# Varying a nanobody against a DinB-like protein

A tyrosine projects from a helix of the target, a DinB-like domain-containing protein from Bacteroidota, offering a ring to pack against and a hydroxyl for hydrogen bonding.

Target sequence: MYLKEPIVNLFAQLSELLKALTDDQFIKQIPIMSSATIGQHMRHIIEFYLALDQGYISGEVNYDQRKRDHAIETDRYFAIAKLQQIAASIEKPNHQLLLAANYTIANNDEFTVPSSYYRELVYNLEHTVHHMALIRIAVAEFSSISLPIDFGLAISTLKYRNECAQ

Starting nanobody: QVQLQESGGGLVQPGGSLRLSCAASGSISTFFLMGWYRQAPGKQRELVAAIFDDGNTYYADSVKGRFTISRDNAKNTVYLQMNSLKPEDTAVYYCTALDLSERQGYWGQGTQVTVSS

Backbone model:
């Protein structure tokens, strides 16, 4: 499965970061991120993958209606264990799905589009990269933390850099 | 090459006990995380228990107080003592290990636990 390895690599990078953080750093509100925490970004990543995994079973995914588990944003060891849980279930056959969403604040009208498991995995990979870019900004506040050069880079960016570096 | 081998599953009556074992072969590394996940038919795979290289542990709420995870780093083996088993504990139990230094995760083939009268 082409998508498993890039996703699992990002999960390993996140797990290394979470191991290196203190509990206080994990829950520290970061002003440049509108006072969000690294833990909150981790919860968003994790819950989207879990919602997709459940949607595989049911045939429909709705990230806005995902199950929320706030322990993820306050316990970095629990977050690491959840990443490992997700990794164990990523490799599955492609499967048709409905993506349900509500793009209006004023009402609860749901809108659905056809999708697939692999298409939603690509979305979740990009969503993970997005949150990792924000997490990189937050980690810059901590002098004791060093991130690898490839932290949170999209696979296309890594391929471009490898081709240019020769 | 690292391989995970589960053992200790089986059929047990409600209120009974089982002890699962999972041995990792092919690595001398201490794993950052070893743990157990389970999956019942038609359900999402869920975390049961995890133990980290510093001895920190985590348990799902549904098993807390009934299950105990432990590890033997010299043998690269993780154990799950399951007491007071309930029918809702029926699932395939999967062992996992995470080697952060190699950025490599490993999963076992799973062992069936069936709790029924």
């Amino acid at each position: 499965m082409y998508l498993k390895e890039p996703i699992v690599n990002l999960f390993a990078q996140l797990s290394e970061l979470l191991k290196a953080l203190t509990d206080d750093q994990f829950i520290k509100q970061i002003p440049i991120m509108s006072s969000a925490t690294i833990g909150q970004h981790m919860r968003h990543i994790i819950e989207f993958y879990l919602a997709l995994d459940q949607g595989y079973i049911s045939g429909e995914v709705n990230y806005d209606q995902r199950k929320r588990d706030h322990a993820i944003e306050t316990d970095r060891y629990f977050a690491i264990a959840k990443l490992q849980q997700i990794a164990a279930s990523i490799e599955k056959p492609n499967h048709q799905l409905l993506l349900a969403a509500n793009y209006t604040i004023a009402n609860n009208d749901e809108f659905t589009v056809p999708s697939s498991y692999y298409r939603e995995l690509v979305y979740n990979l990009e969503h993970t990269v997005h949150h990792m870019a924000l997490i990189r900004i937050a980690v810059a506040e901590f002098s004791s933390i060093s991130l690898p050069i490839d932290f949170g880079l999209a696979i296309s960016t890594l391929k471009y850099r490898n081709e240019c570096a020769q | 090459q690292v391989q995970l081998q589960e053992s200790g599953g089986g059929l047990v009556q409600p209120g009974g006990s089982l002890r699962l074992s999972c041995a990792a072969s092919g690595s001398i590394s201490t794993f950052f995380l070893m743990g157990w996940y389970r999956q019942a038919p038609g359900k999402q795979r869920e975390l049961v228990a995890a133990i980290f290289d510093d001895g920190n542990t985590y348990y799902a709420d549904s098993v807390k107080g009934r299950f105990t995870i432990s590890r033997d780093n010299a043998k690269n083996t993780v154990y799950l003592q399951m007491n007071s088993l309930k029918p809702e504990d029926t699932a395939v139990y999967y062992c996992t290990a995470l080697d952060l230094s190699e950025r490599q995760g490993y999963w076992g083939q799973g062992t069936q636990v069936t709790v029924s009268s």

All structures and binding effects described here were predicted, not measured. Residues are numbered sequentially along each chain, without an antibody numbering scheme.

Initially, the binder's CDR2 loop covered that tyrosine, target Y77, and its neighbour F78. CDR1 met target K19, I80 and A81, CDR3 reached target E16, and the framework lay along target Q84 and Q85.

## Trial 1: N56K and G105S

With N56K and G105S, the nanobody was predicted to bind better. In CDR2, lysine kept the asparagine's contact with target Y77. In CDR3, glycine had only grazed target Q84, whereas serine hydrogen-bonded to it. That bond may have outweighed a lost salt bridge between binder D53 and target K19, although neither change was tested alone. This variant became the working design.

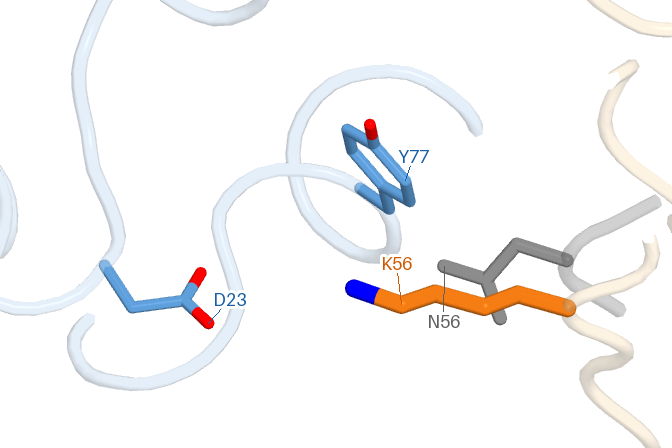
N56K is shown near target D23 and Y77, with the old side chain gray, the new one orange and target residues blue. The close-ups each come from a single predicted structure, whose polar contacts are dashed; the description keeps to bonds found in a majority of the models.

## Trial 2: F52R and T96S

F52R and T96S ranked far lower than the working design. Arginine in CDR2 still lay against target Y77, but put a charge where a nonpolar ring had been, and binder K56 lost its contact with that tyrosine. In CDR3, serine failed to keep threonine's hydrogen bond to target Q84. Either change could have contributed.

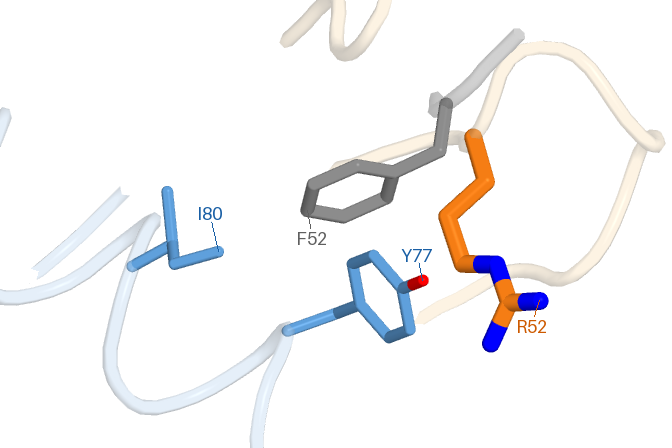
F52R is shown with target Y77 and I80.

## Trial 3: K56G and L100R

Combining K56G with L100R was expected to hurt greatly. Glycine, lacking a side chain, gave up most contact with target Y77. The CDR3 leucine had rested on target S15, E16 and K19, whereas arginine found no lasting partner, despite the acidic residue in that patch. The binder shifted, losing framework hydrogen bonds to the backbone of target L50 and A81.

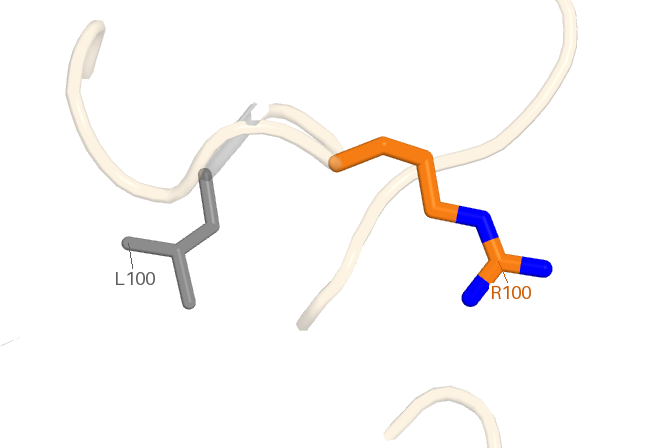
L100R is shown with the old binder laid onto the new pose and no target residue near enough to draw.

## Trial 4: T96S and L100I

T96S with L100I left the ranking essentially unchanged, and neither was kept. Serine again lost the bond to target Q84, while isoleucine preserved leucine's packing on target S15, E16 and K19. The threonine bond therefore seemed dispensable, making F52R the likelier cause of the drop in trial 2.

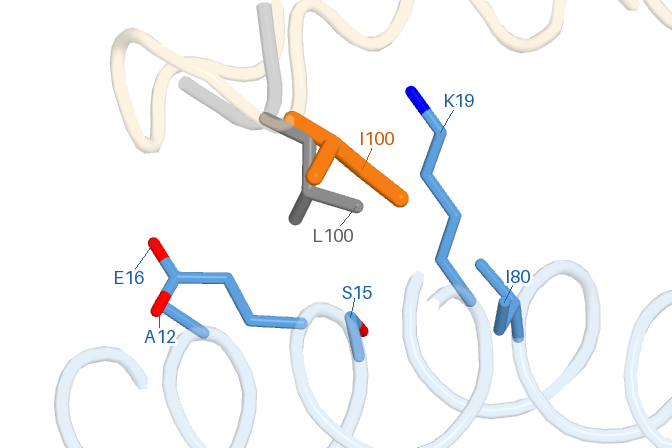
L100I appears among target A12, S15, E16, K19 and I80.

## Trial 5: F32I and T96Y

The variant carrying F32I and T96Y ranked far worse. Binder F32, in CDR1, had spanned target K19, Y77 and I80. Isoleucine has less reach, and tyrosine at 96 may have crowded target Q84, but no reliable binding arrangement emerged to check either idea.

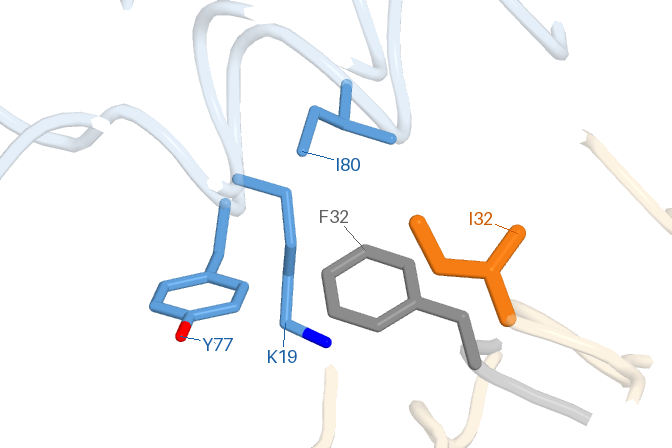
F32I is shown beside target K19, Y77 and I80.

## Trial 6: F32I and L33E

Pairing F32I with L33E was also predicted to make binding much worse. Besides removing the CDR1 ring, it put a charge where leucine had touched the methyl group of target A81, plausibly a poor match. The variant could not be placed with confidence, so its contacts were unknown.

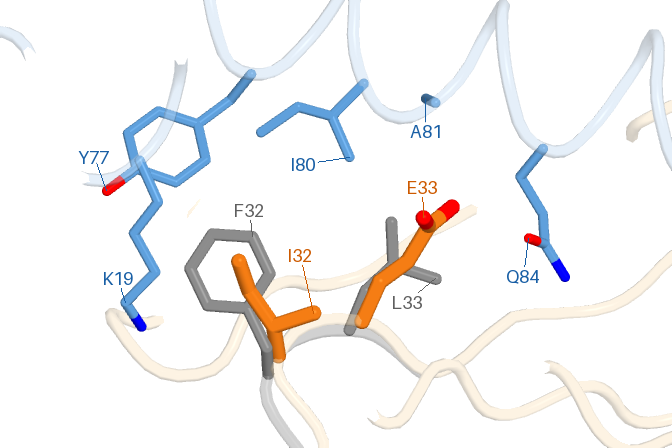
F32I and L33E appear with target K19, Y77, I80, A81 and Q84.

## Trial 7: F52I and L100F

F52I and L100F together ranked much lower. One removed an aromatic partner of target Y77, and the other added a bulky ring where leucine had met target S15, E16 and K19. The modelled complex was too uncertain to explain the drop.

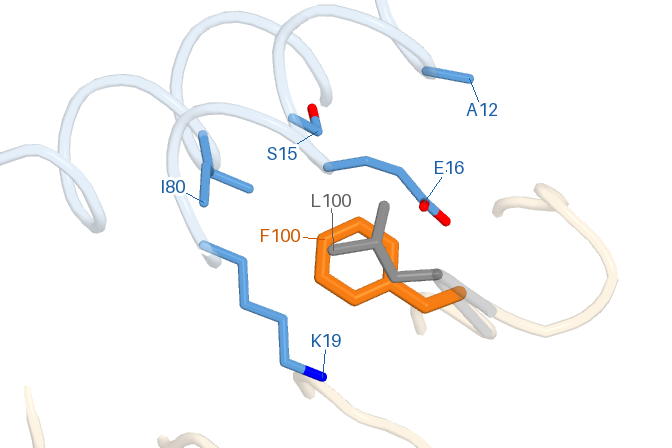
L100F is shown with target A12, S15, E16, K19 and I80.

## Trial 8: L100F and R103V

Two CDR3 changes, L100F and R103V, were expected to hurt severely. Binder R103 had hydrogen-bonded to target N9, packed against A12 and formed salt bridges with E16 and D150. Valine's short, nonpolar side chain cannot supply those polar bonds, though no dependable pose was available to show the consequences.

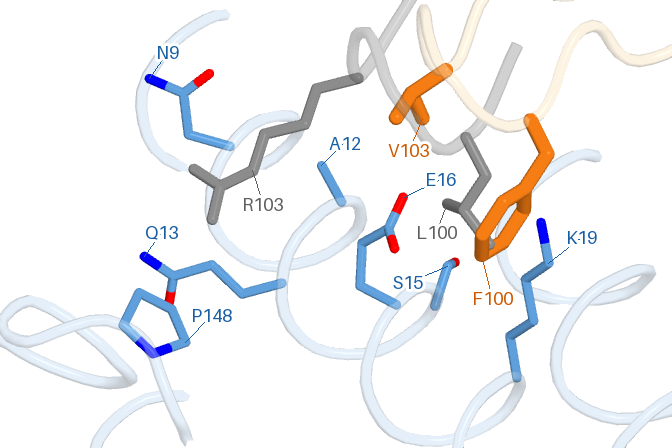
L100F and R103V appear near target N9, A12, S15, E16 and K19.

## Trial 9: F52W and R103K

The pair F52W and R103K was predicted to bind far worse. Tryptophan still met target Y77. Lysine retained target A12 and E16 but lost N9 and D150, and framework contacts with target Q85 and A88 also disappeared. Arginine's broad guanidinium group may link partners that a single amine cannot, although the larger ring at 52 could also have been responsible.

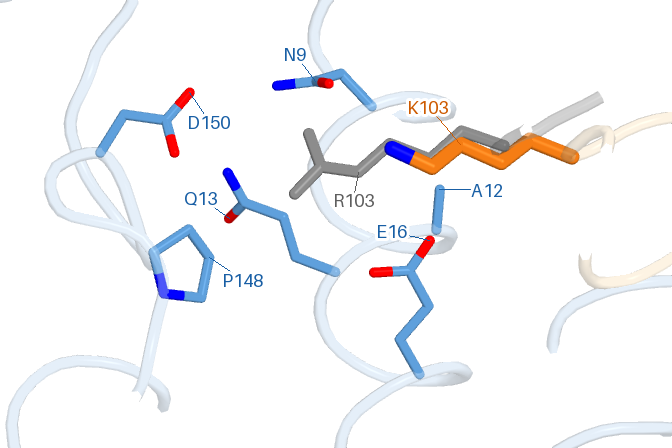
R103K is shown with target N9, A12, E16 and D150.

## Trial 10: Y58L and Q104A

Y58L and Q104A ranked higher, and both entered the working design. In CDR2, tyrosine had packed against target F78, whereas leucine touched both Y77 and F78. Position 104, in CDR3, made no stable target contact before or after. A closer nonpolar fit against the two rings may explain the gain, though an indirect effect of alanine remained possible. The gain came despite binder L33 losing target A81 and binder L47 losing its backbone bond to target Q85.

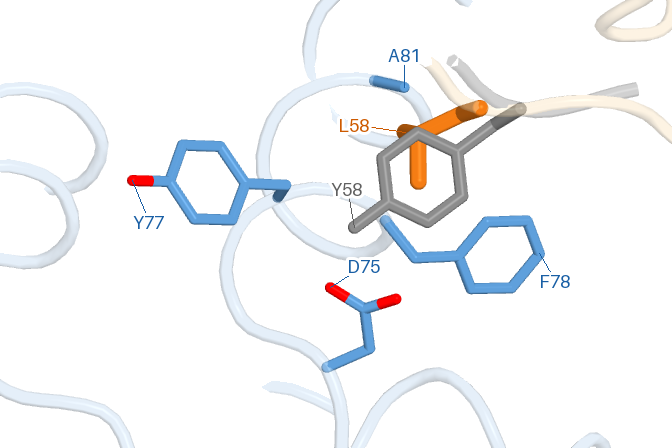
Y58L appears beside target D75, Y77, F78 and A81.

## Trial 11: D53G and L98I

D53G with L98I ranked worse than the updated working design. Glycine in CDR2 removed a marginal contact with target K19. Isoleucine in CDR3 settled against target Q84, which leucine had only brushed, but binder R103 lost its bond to target N9. That loss, or extra loop flexibility from glycine, may have outweighed the added packing.

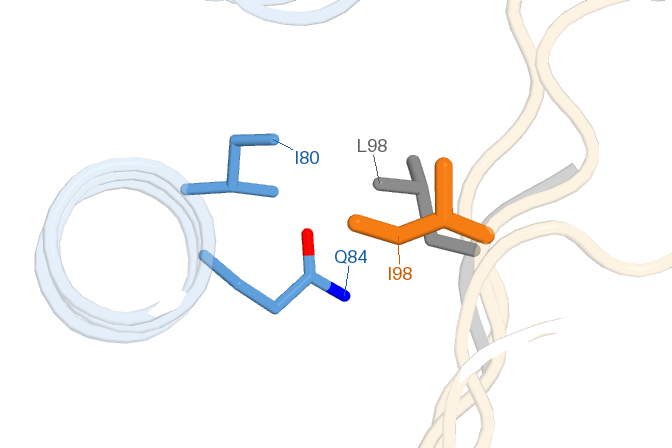
L98I is shown with target I80 and Q84.

## Trial 12: L100F and S105G

Introducing L100F and S105G gave a far lower ranking. Phenylalanine met target S15, E16 and K19 just as leucine had, and position 105, by now only skimming target Q84, did the same as glycine. These contacts did not explain the result.

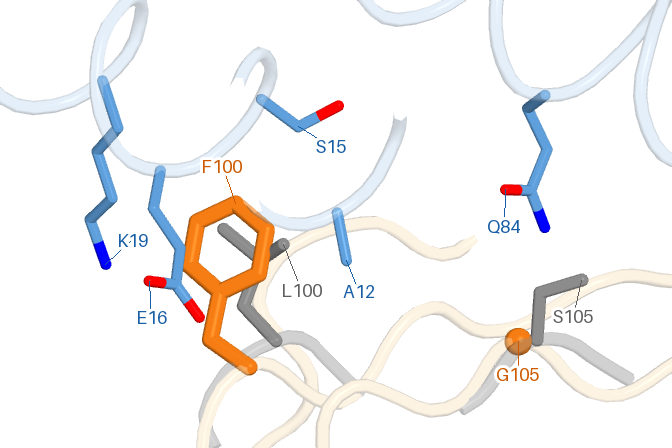
L100F and S105G appear with target A12, S15, E16, K19 and Q84.

## Trial 13: D54F and L98P

D54F plus L98P was expected to hurt substantially. Phenylalanine in CDR2 and proline in CDR3 turned glancing contacts into packing on target Y77 and Q84, respectively, and binder K56 gained a salt bridge to target D75. However, binder F32 lost target I80, binder Y37 lost target Q84, and binder Q44 lost its bond to target D53. The local gains apparently came at the expense of the wider fit.

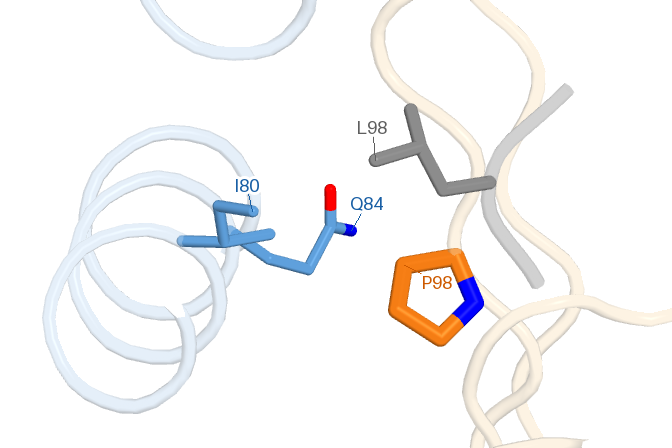
L98P is shown near target I80 and Q84.

## Trial 14: L58N and Y106K

With L58N and Y106K, predicted binding stayed about the same, so the working design was retained. Asparagine gave up packing on target Y77 but stayed against F78 and hydrogen-bonded to its backbone and to target D75. Lysine in CDR3 lost tyrosine's faint contact with target Q84. Polar bonds at 58 may have roughly replaced the lost packing.

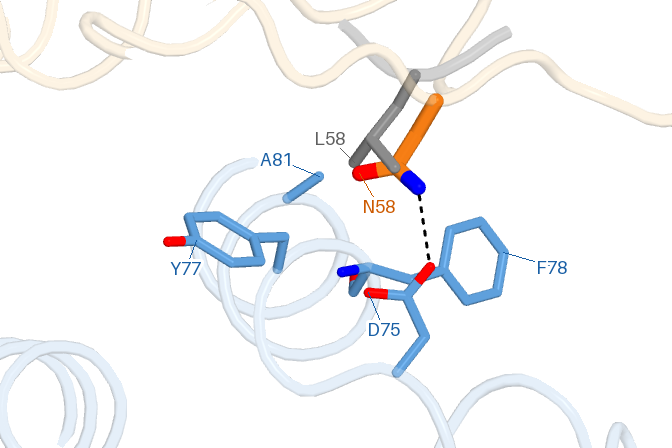
L58N appears with target D75, Y77, F78 and A81.

## Trial 15: F52N and R103H

F52N and R103H ranked far worse. Asparagine offered no ring for target Y77, and histidine, shorter than arginine and mostly neutral, was probably a poor partner for target E16. Without a trustworthy pose, both explanations remained tentative.

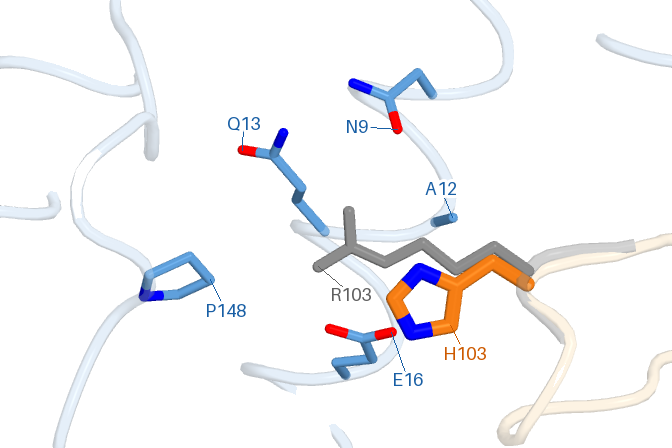
R103H is shown near target N9, A12 and E16, with the variant laid onto the earlier design's pose.

## The design with N56K, Y58L, Q104A and G105S

The best design came from trial 10: QVQLQESGGGLVQPGGSLRLSCAASGSISTFFLMGWYRQAPGKQRELVAAIFDDGKTLYADSVKGRFTISRDNAKNTVYLQMNSLKPEDTAVYYCTALDLSERASYWGQGTQVTVSS

It was predicted to bind far better than the starting nanobody, with a confidently modelled interface.

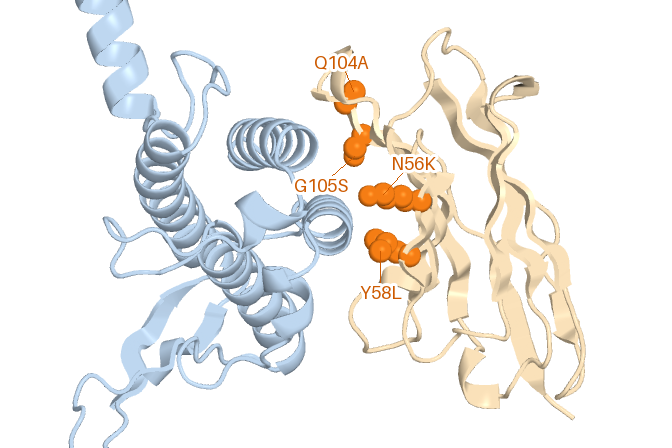
The whole complex shows the target in pale blue and the binder in pale orange, with the side chains from N56K, Y58L, Q104A and G105S as orange spheres.

## What this target wants from a binder

The predictions favored phenylalanines at binder 32 and 52 against target K19, I80 and Y77, leucine or isoleucine at 100 against target S15, E16 and K19, and arginine at 103 linking target N9 and E16. Leucine or asparagine suited position 58 beside target F78, in designs that also carried K56, A104 and S105. Framework residues Y37, Q44, R45, L47 and W107 supplied much of the remaining interface but were never varied.

The predictions argued against replacing binder F32, F52 or R103, putting arginine or phenylalanine at 100, or adding local packing at the cost of established contacts. Because all changes came in pairs, each preference at a single position remains an inference.